Designing a minibinder against ribonuclease VapC

The target is bacterial ribonuclease VapC: MNVFVDTSAILAVLDAGDTNHAQAKAFWEKTVGAGEGLVCHNYILVETSAVILRRLGVEAVRVFEHDIVPVLRLVWVTSEVHESAASAHLLASRRTLSLVDCASFEIMRRIGIRSAFAFDRHFQEYGHELLPG

The starting design is an 82-residue minibinder: MDERRERLFRFLATLVTEEEREPFASFVASLRRRIRRSAELGLFDISAERYAYQLFLHFLRKEQGRELSEEQRERFRRFVEQ

Co-folded model of the target and the binder:
């Protein structure tokens, strides 16, 4: 089973102060151990790295790069995907829905992933199964 | 000393070639340091057999340019089920 991995999930895994930390950590360990397809895209990597650095510092970024990124399957955002995501982003006109979110939905649609490891309700709102639930 | 971890490293060593022995030793040394760091930070446990295996697969792919055979992957499945 392939699962899309969002920034909100990675932050919950790495930030012990996150309300969802215990749940995220347990789900992450189980899912990596099962060898399931854990998918994200390069916009997620950029967004996540920047937020982790700001909130948790460079040592957390080292953990992200060395121990999380290697178990992810990276999908590169093409110009075509970006164009679709940007159009959806502007059409939605919502402060809380980002370009990164829209790129995520487009990639999930194109490669047929229905489930997201995330704590961002936008995934569920756009018809995706939110894991761990 | 964690006997489960050392048993895992001995098992993984059976999956590398002679040319890969020195890079593998470096990978294991790095992994031991990262296990300690993650534990000190209270984060997820990369020393769990299935997690460490995924990091090992990445090492093979990225640093040695190869994948395990299906037979070798099945050997790992049997190893963890013991």
């Amino acid at each position: 089973m392939n699962v899309f991995v969002d920034t909100s999930a990675i932050l919950a895994v790495l930030d012990a102060g996150d309300t969802n930390h215990a749940q995220a950590k347990a789900f992450w360990e189980k899912t990596v151990g099962a060898g399931e397809g854990l998918v994200c895209h390069n916009y997620i990597l950029v967004e996540t790295s920047a937020v982790i650095l700001r909130r948790l510092g460079v040592e957390a970024v080292r953990v992200f790069e060395h121990d999380i990124v290697p178990v992810l399957r990276l999908v590169w955002v093409t110009s075509e995907v970006h164009e679709s995501a940007a159009s959806a982003h502007l059409l939605a006109s919502r402060r809380t829905l980002s370009l990164v979110d829209c790129a995520s939905f487009e990639i999930m649609r194109r490669i047929g992933i229905r489930s997201a490891f995330a704590f961002d309700r936008h995934f569920q709102e756009y018809g995706h199964e939110l894991l761990p639930g | 000393m964690d006997e489960r971890r050392e048993r895992l490293f001995r098992f993984l060593a059976t999956l590398v070639t002679e040319e890969e022995r020195e890079p593998f030793a470096s990978f294991v040394a790095s992994l031991r340091r990262r296990i300690r760091r993650s534990a000190e930070l209270g984060l997820f446990d990369i020393s769990a057999e299935r997690y460490a295996y995924q990091l090992f697969l990445h090492f093979l792919r990225k640093e040695q340019g190869r994948e395990l055979s299906e037979e070798q992957r099945e050997r790992f499945r049997r190893f963890v089920e013991q």

All structures and binding outcomes here are computed rather than measured.

Does L43D+L55W improve predicted recognition of the target? In the binder's loop, L43 rests against target L14 and V63, while L55, in its third helix, only grazes target H66, D67, P70 and V71. No, predicted recognition worsens sharply, and the starting design remains the working design. No reliable binding pose emerges. A charge beside nonpolar side chains may be costly, or the tryptophan may lack room.

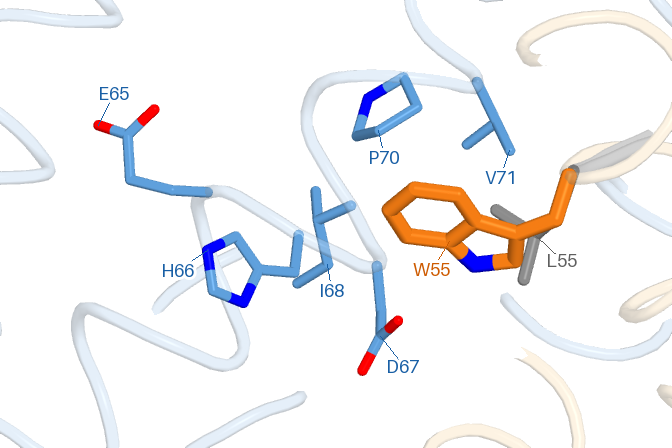
L55W is overlaid on the earlier pose near target H66, D67, P70 and V71, with the old side chain gray, the new one orange and target residues blue. These views use one predicted model apiece and draw its polar contacts as dashes; a bond that most other predictions lack is treated as absent in the text.

How does F44M+D45L affect the thermodynamic favourability of binding? Binder F44 lies against target V13, W28, E29, V63, D67 and I68, and its loop neighbour D45 hydrogen-bonds through its backbone to target E29. Computed favourability drops steeply, so both swaps are discarded. The candidate cannot be placed with confidence, perhaps because the swaps disturb the loop's shape.

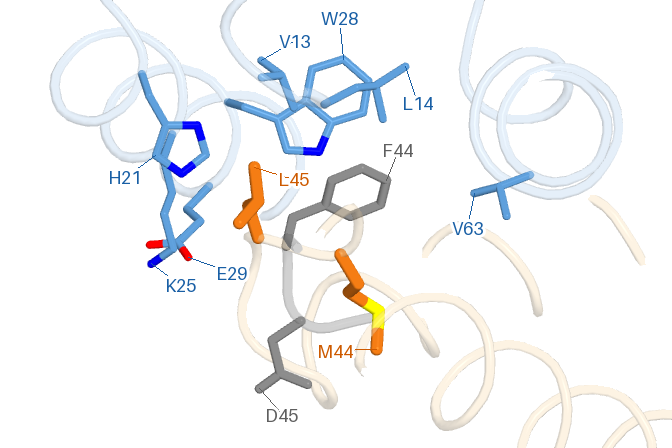
F44M+D45L is shown with target V13, W28, E29 and V63.

Does binding get better or worse with L43D+F44N+Y51L? Binder L43 and F44 cover a largely nonpolar patch, while Y51, in the third helix, touches target W28 and V32 and hydrogen-bonds to W28 and the D67 backbone. Much worse, the prediction says, and the working design stands. There is no dependable pose to inspect, though leucine cannot supply the tyrosine's side-chain hydrogen bonds, and aspartate may again suit position 43 poorly.

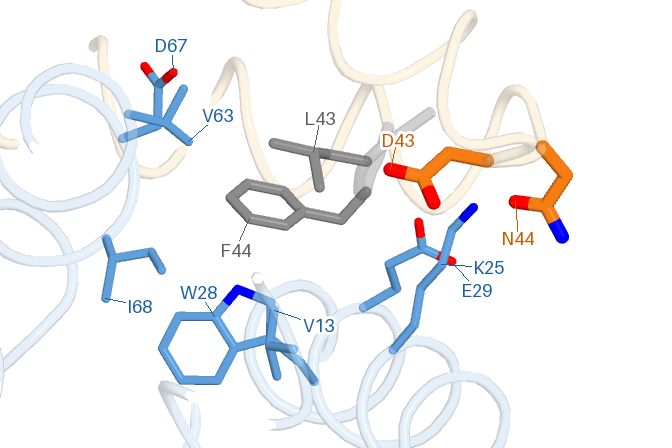
L43D+F44N is overlaid on the earlier pose near target V13, W28, V63 and I68.

Would you estimate that I46F+Y51H strengthens, weakens or preserves binding? The binder's loop residue I46 touches target D67, and its Y51 links target W28 to the D67 backbone. It strengthens predicted binding, and this candidate becomes the working design. Binder H51 keeps those hydrogen bonds and touches target V71 instead of V32, while F46 stays against target D67. Binder G42 gains a backbone hydrogen bond with target A16, though binder R34 loses its bond to target H66. A smaller polar ring may let the loop settle differently, but either swap could be responsible.

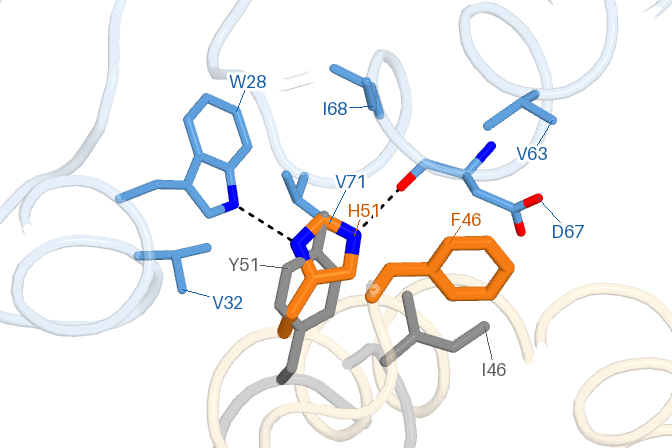
I46F+Y51H is shown with target W28, V32, D67 and V71.

How does L43F+H51F compare with the working design in affinity? Binder L43 nestles against target L14, A60 and V63, and binder H51 bonds to target W28 and the D67 backbone. Its predicted affinity falls far short, and it is dropped. No convincing pose is found. Phenylalanine keeps a ring at 51 without the hydrogen-bonding atoms, a plausible cost, although extra bulk at 43 may also matter.

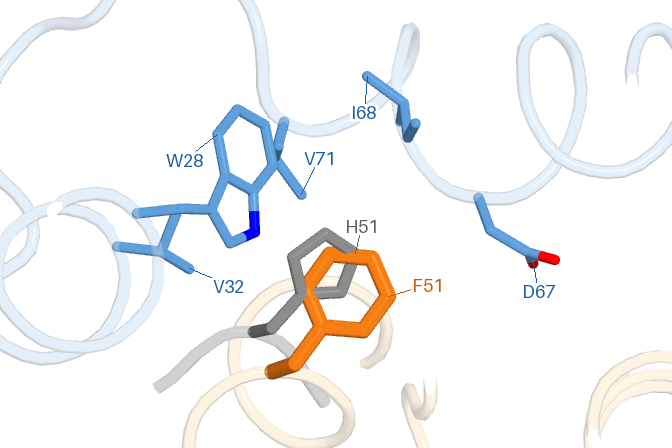
H51F is shown with target W28, D67 and V71.

Does A48G+H51S make the binder stickier? Its loop residue A48 touches target E29, and its H51 ring lies against target W28 and V71. No, it is predicted to be far less sticky, so neither swap stays. Binder S51 hydrogen-bonds to target W28 and E29 but loses V71 and the D67 backbone, while G48 hardly reaches target E29. Serine seems too short to span the site, and glycine may loosen the loop.

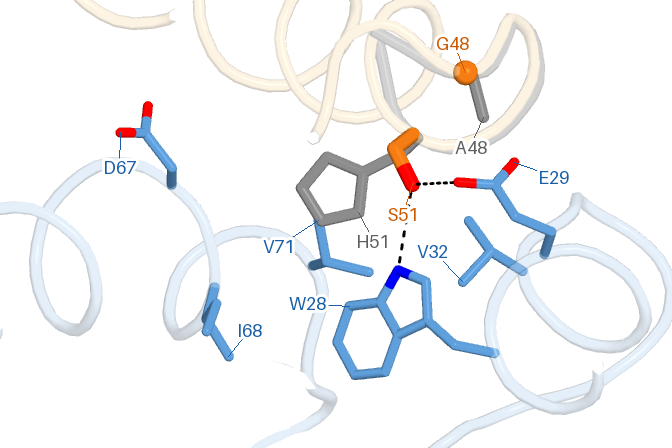
A48G+H51S is shown with target W28, E29, D67 and V71.

Is the target better recognised with L43F+F46Y? Binder L43 contacts target L14, A60 and V63, and binder F46 contacts target D67. No, modelled recognition worsens, and the working design is unchanged. Binder Y46 adds a hydrogen bond to target D67 and contact with V63, but F43 sits against target E59 and A60, leaving L14 and V63. The ring probably fits the leucine's niche poorly.

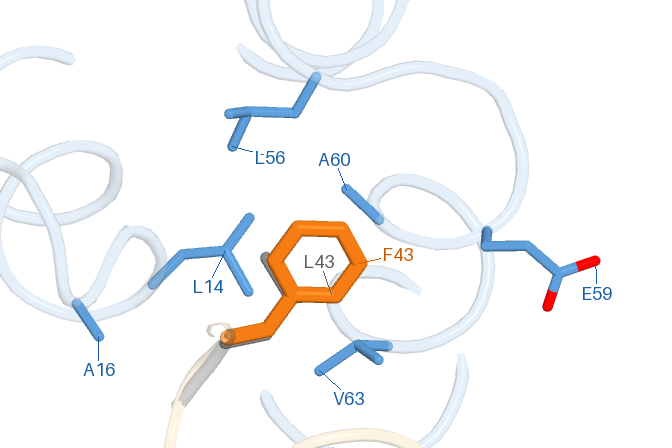
L43F is shown with target L14, E59, A60 and V63.

What happens to the favourability of binding with R50Y+L57A? In the binder's third helix, R50 leans on target V32, while L57 has no lasting target contact. Predicted favourability goes down, and the pair is set aside. Binder Y50 touches target V32 and G33, but binder Q54 loses target G33 and binder L55 loses target V71. Either swap may shift how the helix sits.

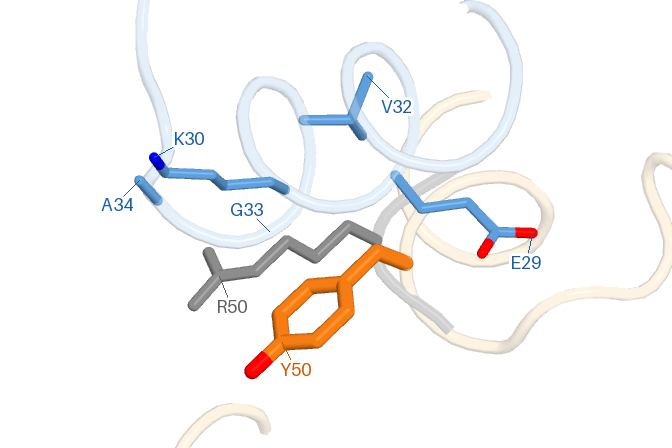
R50Y is shown with target K30, V32, G33 and A34.

Is binding likely to be better or worse with F46N+R50E? Binder F46 rests on target D67, and binder R50 on target V32. Worse, by prediction, so the working design holds. Binder N46 hydrogen-bonds to target D67 and E50 touches target G33, yet binder L43 loses target V63 and the third helix again sheds contacts with target G33 and V71. The new polar bond apparently does not repay the lost packing.

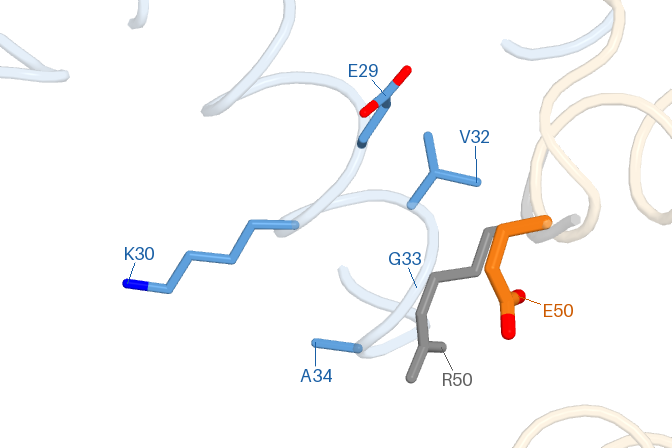
R50E is shown with target E29, K30, V32 and G33.

What is your best estimate for L43E+F44G+L55K: stronger, weaker or unchanged binding? Binder L43 and F44 together cover target V13, L14, W28, A60, V63 and I68, and binder L55 meets target D67, P70 and V71. Far weaker, by the computed estimate, and the candidate is rejected. Its placement is uncertain, but charging the leucine positions and deleting a ring probably removes too much nonpolar surface.

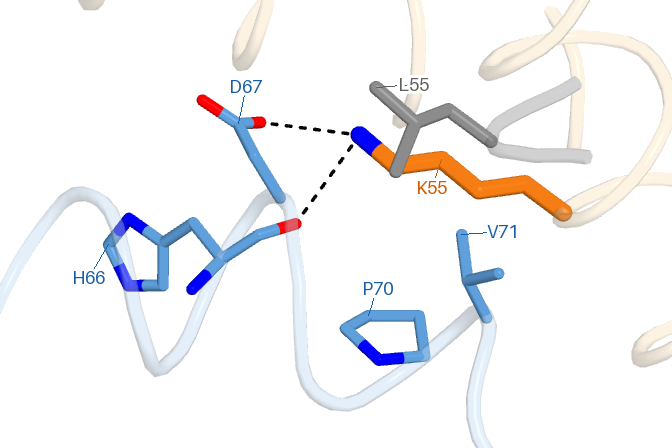
L55K is shown with target H66, D67, P70 and V71.

How does the affinity of L31Y+F44N+E49A measure up? Binder F44 touches target V13, L14, W28 and I68 and shares a backbone hydrogen bond with L14, while binder L31 and E49 make no steady contact. It outperforms the working design in predicted affinity and replaces it. Binder N44 keeps that bond and adds a hydrogen bond to the target's V13 backbone, and Y31 brushes target D67. Binder F46 now reaches target V13 and L14. Asparagine may pin the loop while freeing space for that ring, though its contribution is not isolated.

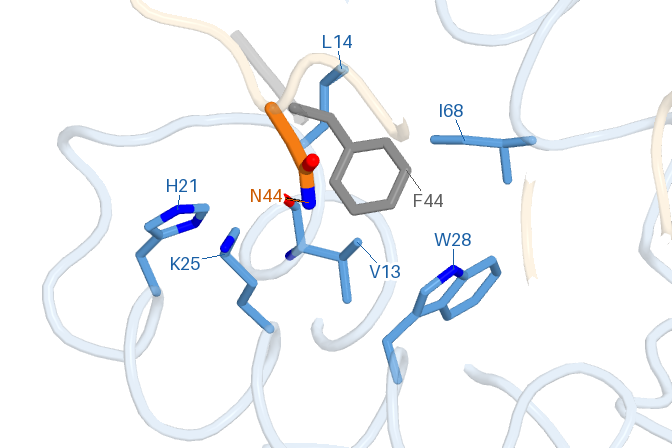
F44N is shown with target V13, L14, W28 and I68.

Is the binder stickier with L43F+N44Q+R50W? Its L43 touches target L14, A60 and V63, its N44 bonds to the target backbone at V13 and L14, and its R50 skims the surface around target V32. No, it is expected to be less sticky, and nothing carries forward. Binder F43 moves to target L56, E59 and A60, Q44 trades the target V13 bond for one to H21, and W50 meets target G33. Contacts with target E29 and V71 are lost elsewhere, suggesting that the larger side chains displace the binder.

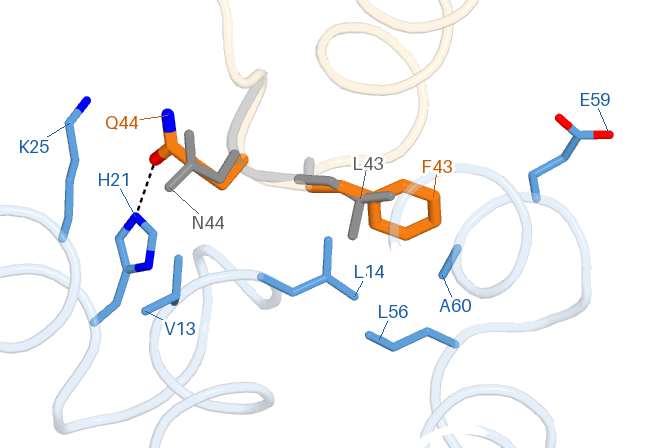
L43F+N44Q is shown with target L14, H21, L56, E59 and A60.

Does Y53F+Q54A+Q64F confer better recognition? All three sit in the binder's third helix, where Q54 touches target V32, G33 and V71 and the others have no persistent target contact. Yes, predicted recognition improves, making this the working design. Binder A54 retains only target V71, and neither phenylalanine engages the target, so the contacts do not explain the gain. Alanine's preference for helices might help.

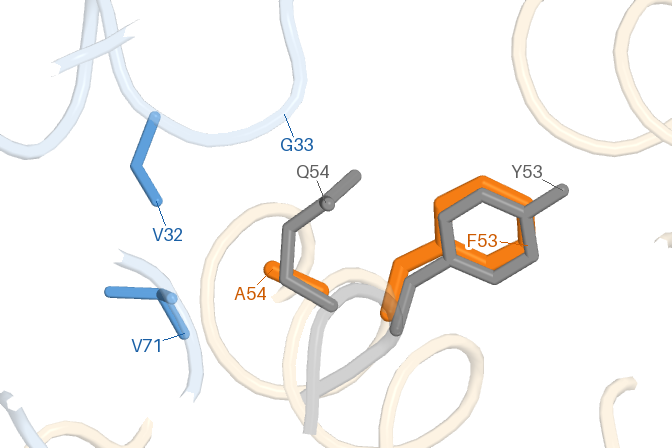
Y53F+Q54A is shown with target V32, G33 and V71.

Which way does L43W+N44K+F46W move the favourability of binding? Binder L43 sits against target L14, A60 and V63, N44 holds the target backbone, and F46 spans target V13, L14, V63, D67 and I68. Computed favourability falls a long way, and the swaps are dropped. Neither tryptophan reaches target L14, binder K44 makes no steady contact, and binder G42 loses its bond with target A16. The enlarged loop probably cannot seat closely.

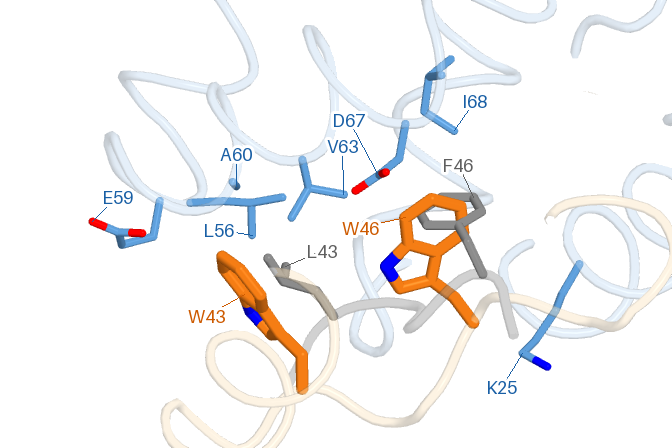
L43W+F46W is shown with target E59, A60, V63, D67 and I68.

Can you tell whether N44F+A54Q, which restores two starting residues, makes binding better or worse? Binder N44 bonds to target V13 and L14 and touches H21, while binder A54 touches target V71. Worse, according to the prediction, so N44 and A54 stay. Binder F44 regains target W28 and I68, and Q54 regains target G33, but binder F46 loses target V13 and L14. This supports the idea that rings at 44 and 46 compete for space, although the swap at 54 may contribute.

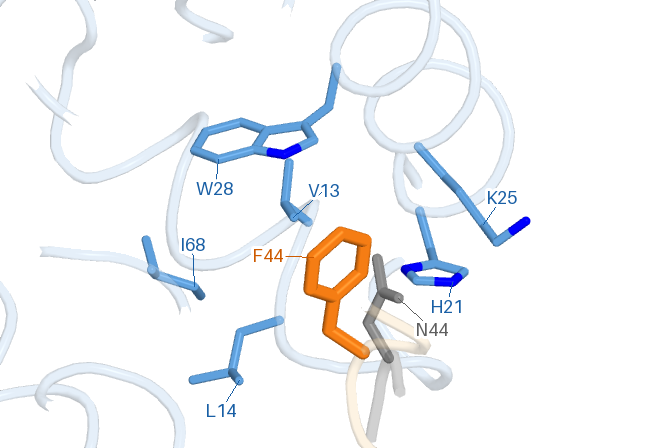
N44F is shown with target V13, L14, H21, W28 and I68.

Would you expect L41A+F46L+R50E to strengthen, weaken or preserve binding? Binder L41, in the second helix, touches target E59, and F46 spans the nonpolar patch. Binder R50 bonds to the target's K30 backbone and lies along V32 and A34. Modelled binding weakens greatly, and the working design stays. Binder A41 scarcely meets target E59, L46 keeps only target D67 and I68, and E50 touches target G33. Binder L43 loses target L14 and V63, and binder R37 approaches the like-charged target R62. Reduced packing and repulsion may both count.

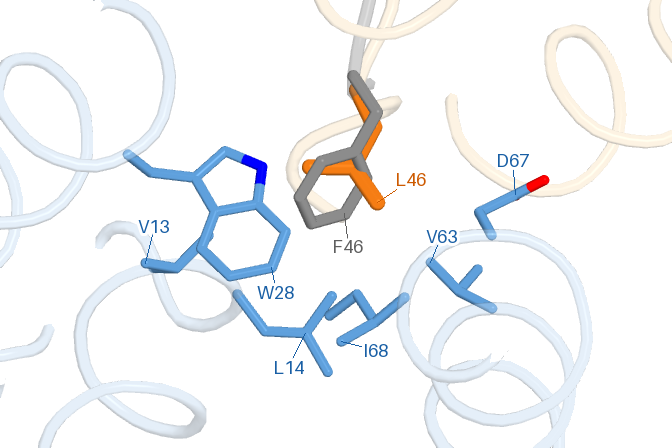
F46L is shown with target V13, L14, V63, D67 and I68.

Where does R34K+R37Q+A54V stand against the working design in affinity? In the binder's second helix, R34 touches target H66 and forms a salt bridge with D67, while R37 grazes target E59. Binder A54 meets target V71. Predicted affinity falls far below the reference, and the candidate is discarded. With no trustworthy pose the cause is unclear, but lysine may not reproduce arginine's reach and geometry, and branched valine may suit the helix poorly.

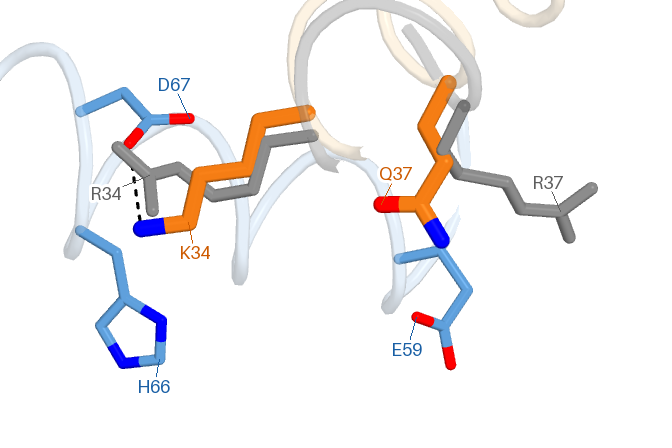
R34K+R37Q is shown with target E59, H66 and D67.

The best design overall carries L31Y+F44N+I46F+E49A+Y51H+Y53F+Q54A+Q64F and is predicted to bind far better than the start: MDERRERLFRFLATLVTEEEREPFASFVASYRRRIRRSAELGLNDFSAARHAFALFLHFLRKEFGRELSEEQRERFRRFVEQ

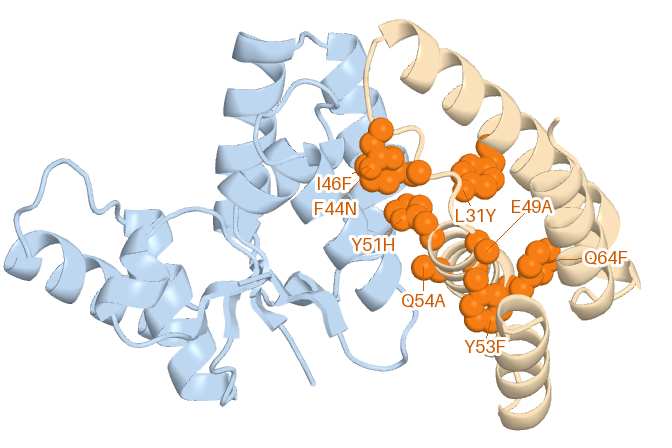
The final complex shows the target in pale blue, the binder in pale orange and side chains that differ from the start as orange spheres.

Because every candidate combines swaps, what this target wants at each position remains an inference. The predictions favour a binder loop that covers the nonpolar patch while hydrogen-bonding to the target backbone. That means leucine at 43 against target L14, A60 and V63, and phenylalanine at 46 across target V13, L14, V63 and I68. A compact asparagine at 44 and glycine at 42 secure the target backbone at V13, L14 and A16.

On the binder's helices, the predictions favour arginine at 34 for target D67, and a hydrogen-bonding ring such as histidine at 51 between target W28 and the D67 backbone. They also favour arginine at 50 near target K30, with alanine at 54 and leucine at 55 against target V71. They disfavour charged or aromatic residues at 43, a loop crowded with large side chains, a smaller replacement for the ring at 46, and anything at 51 that cannot bridge its target partners.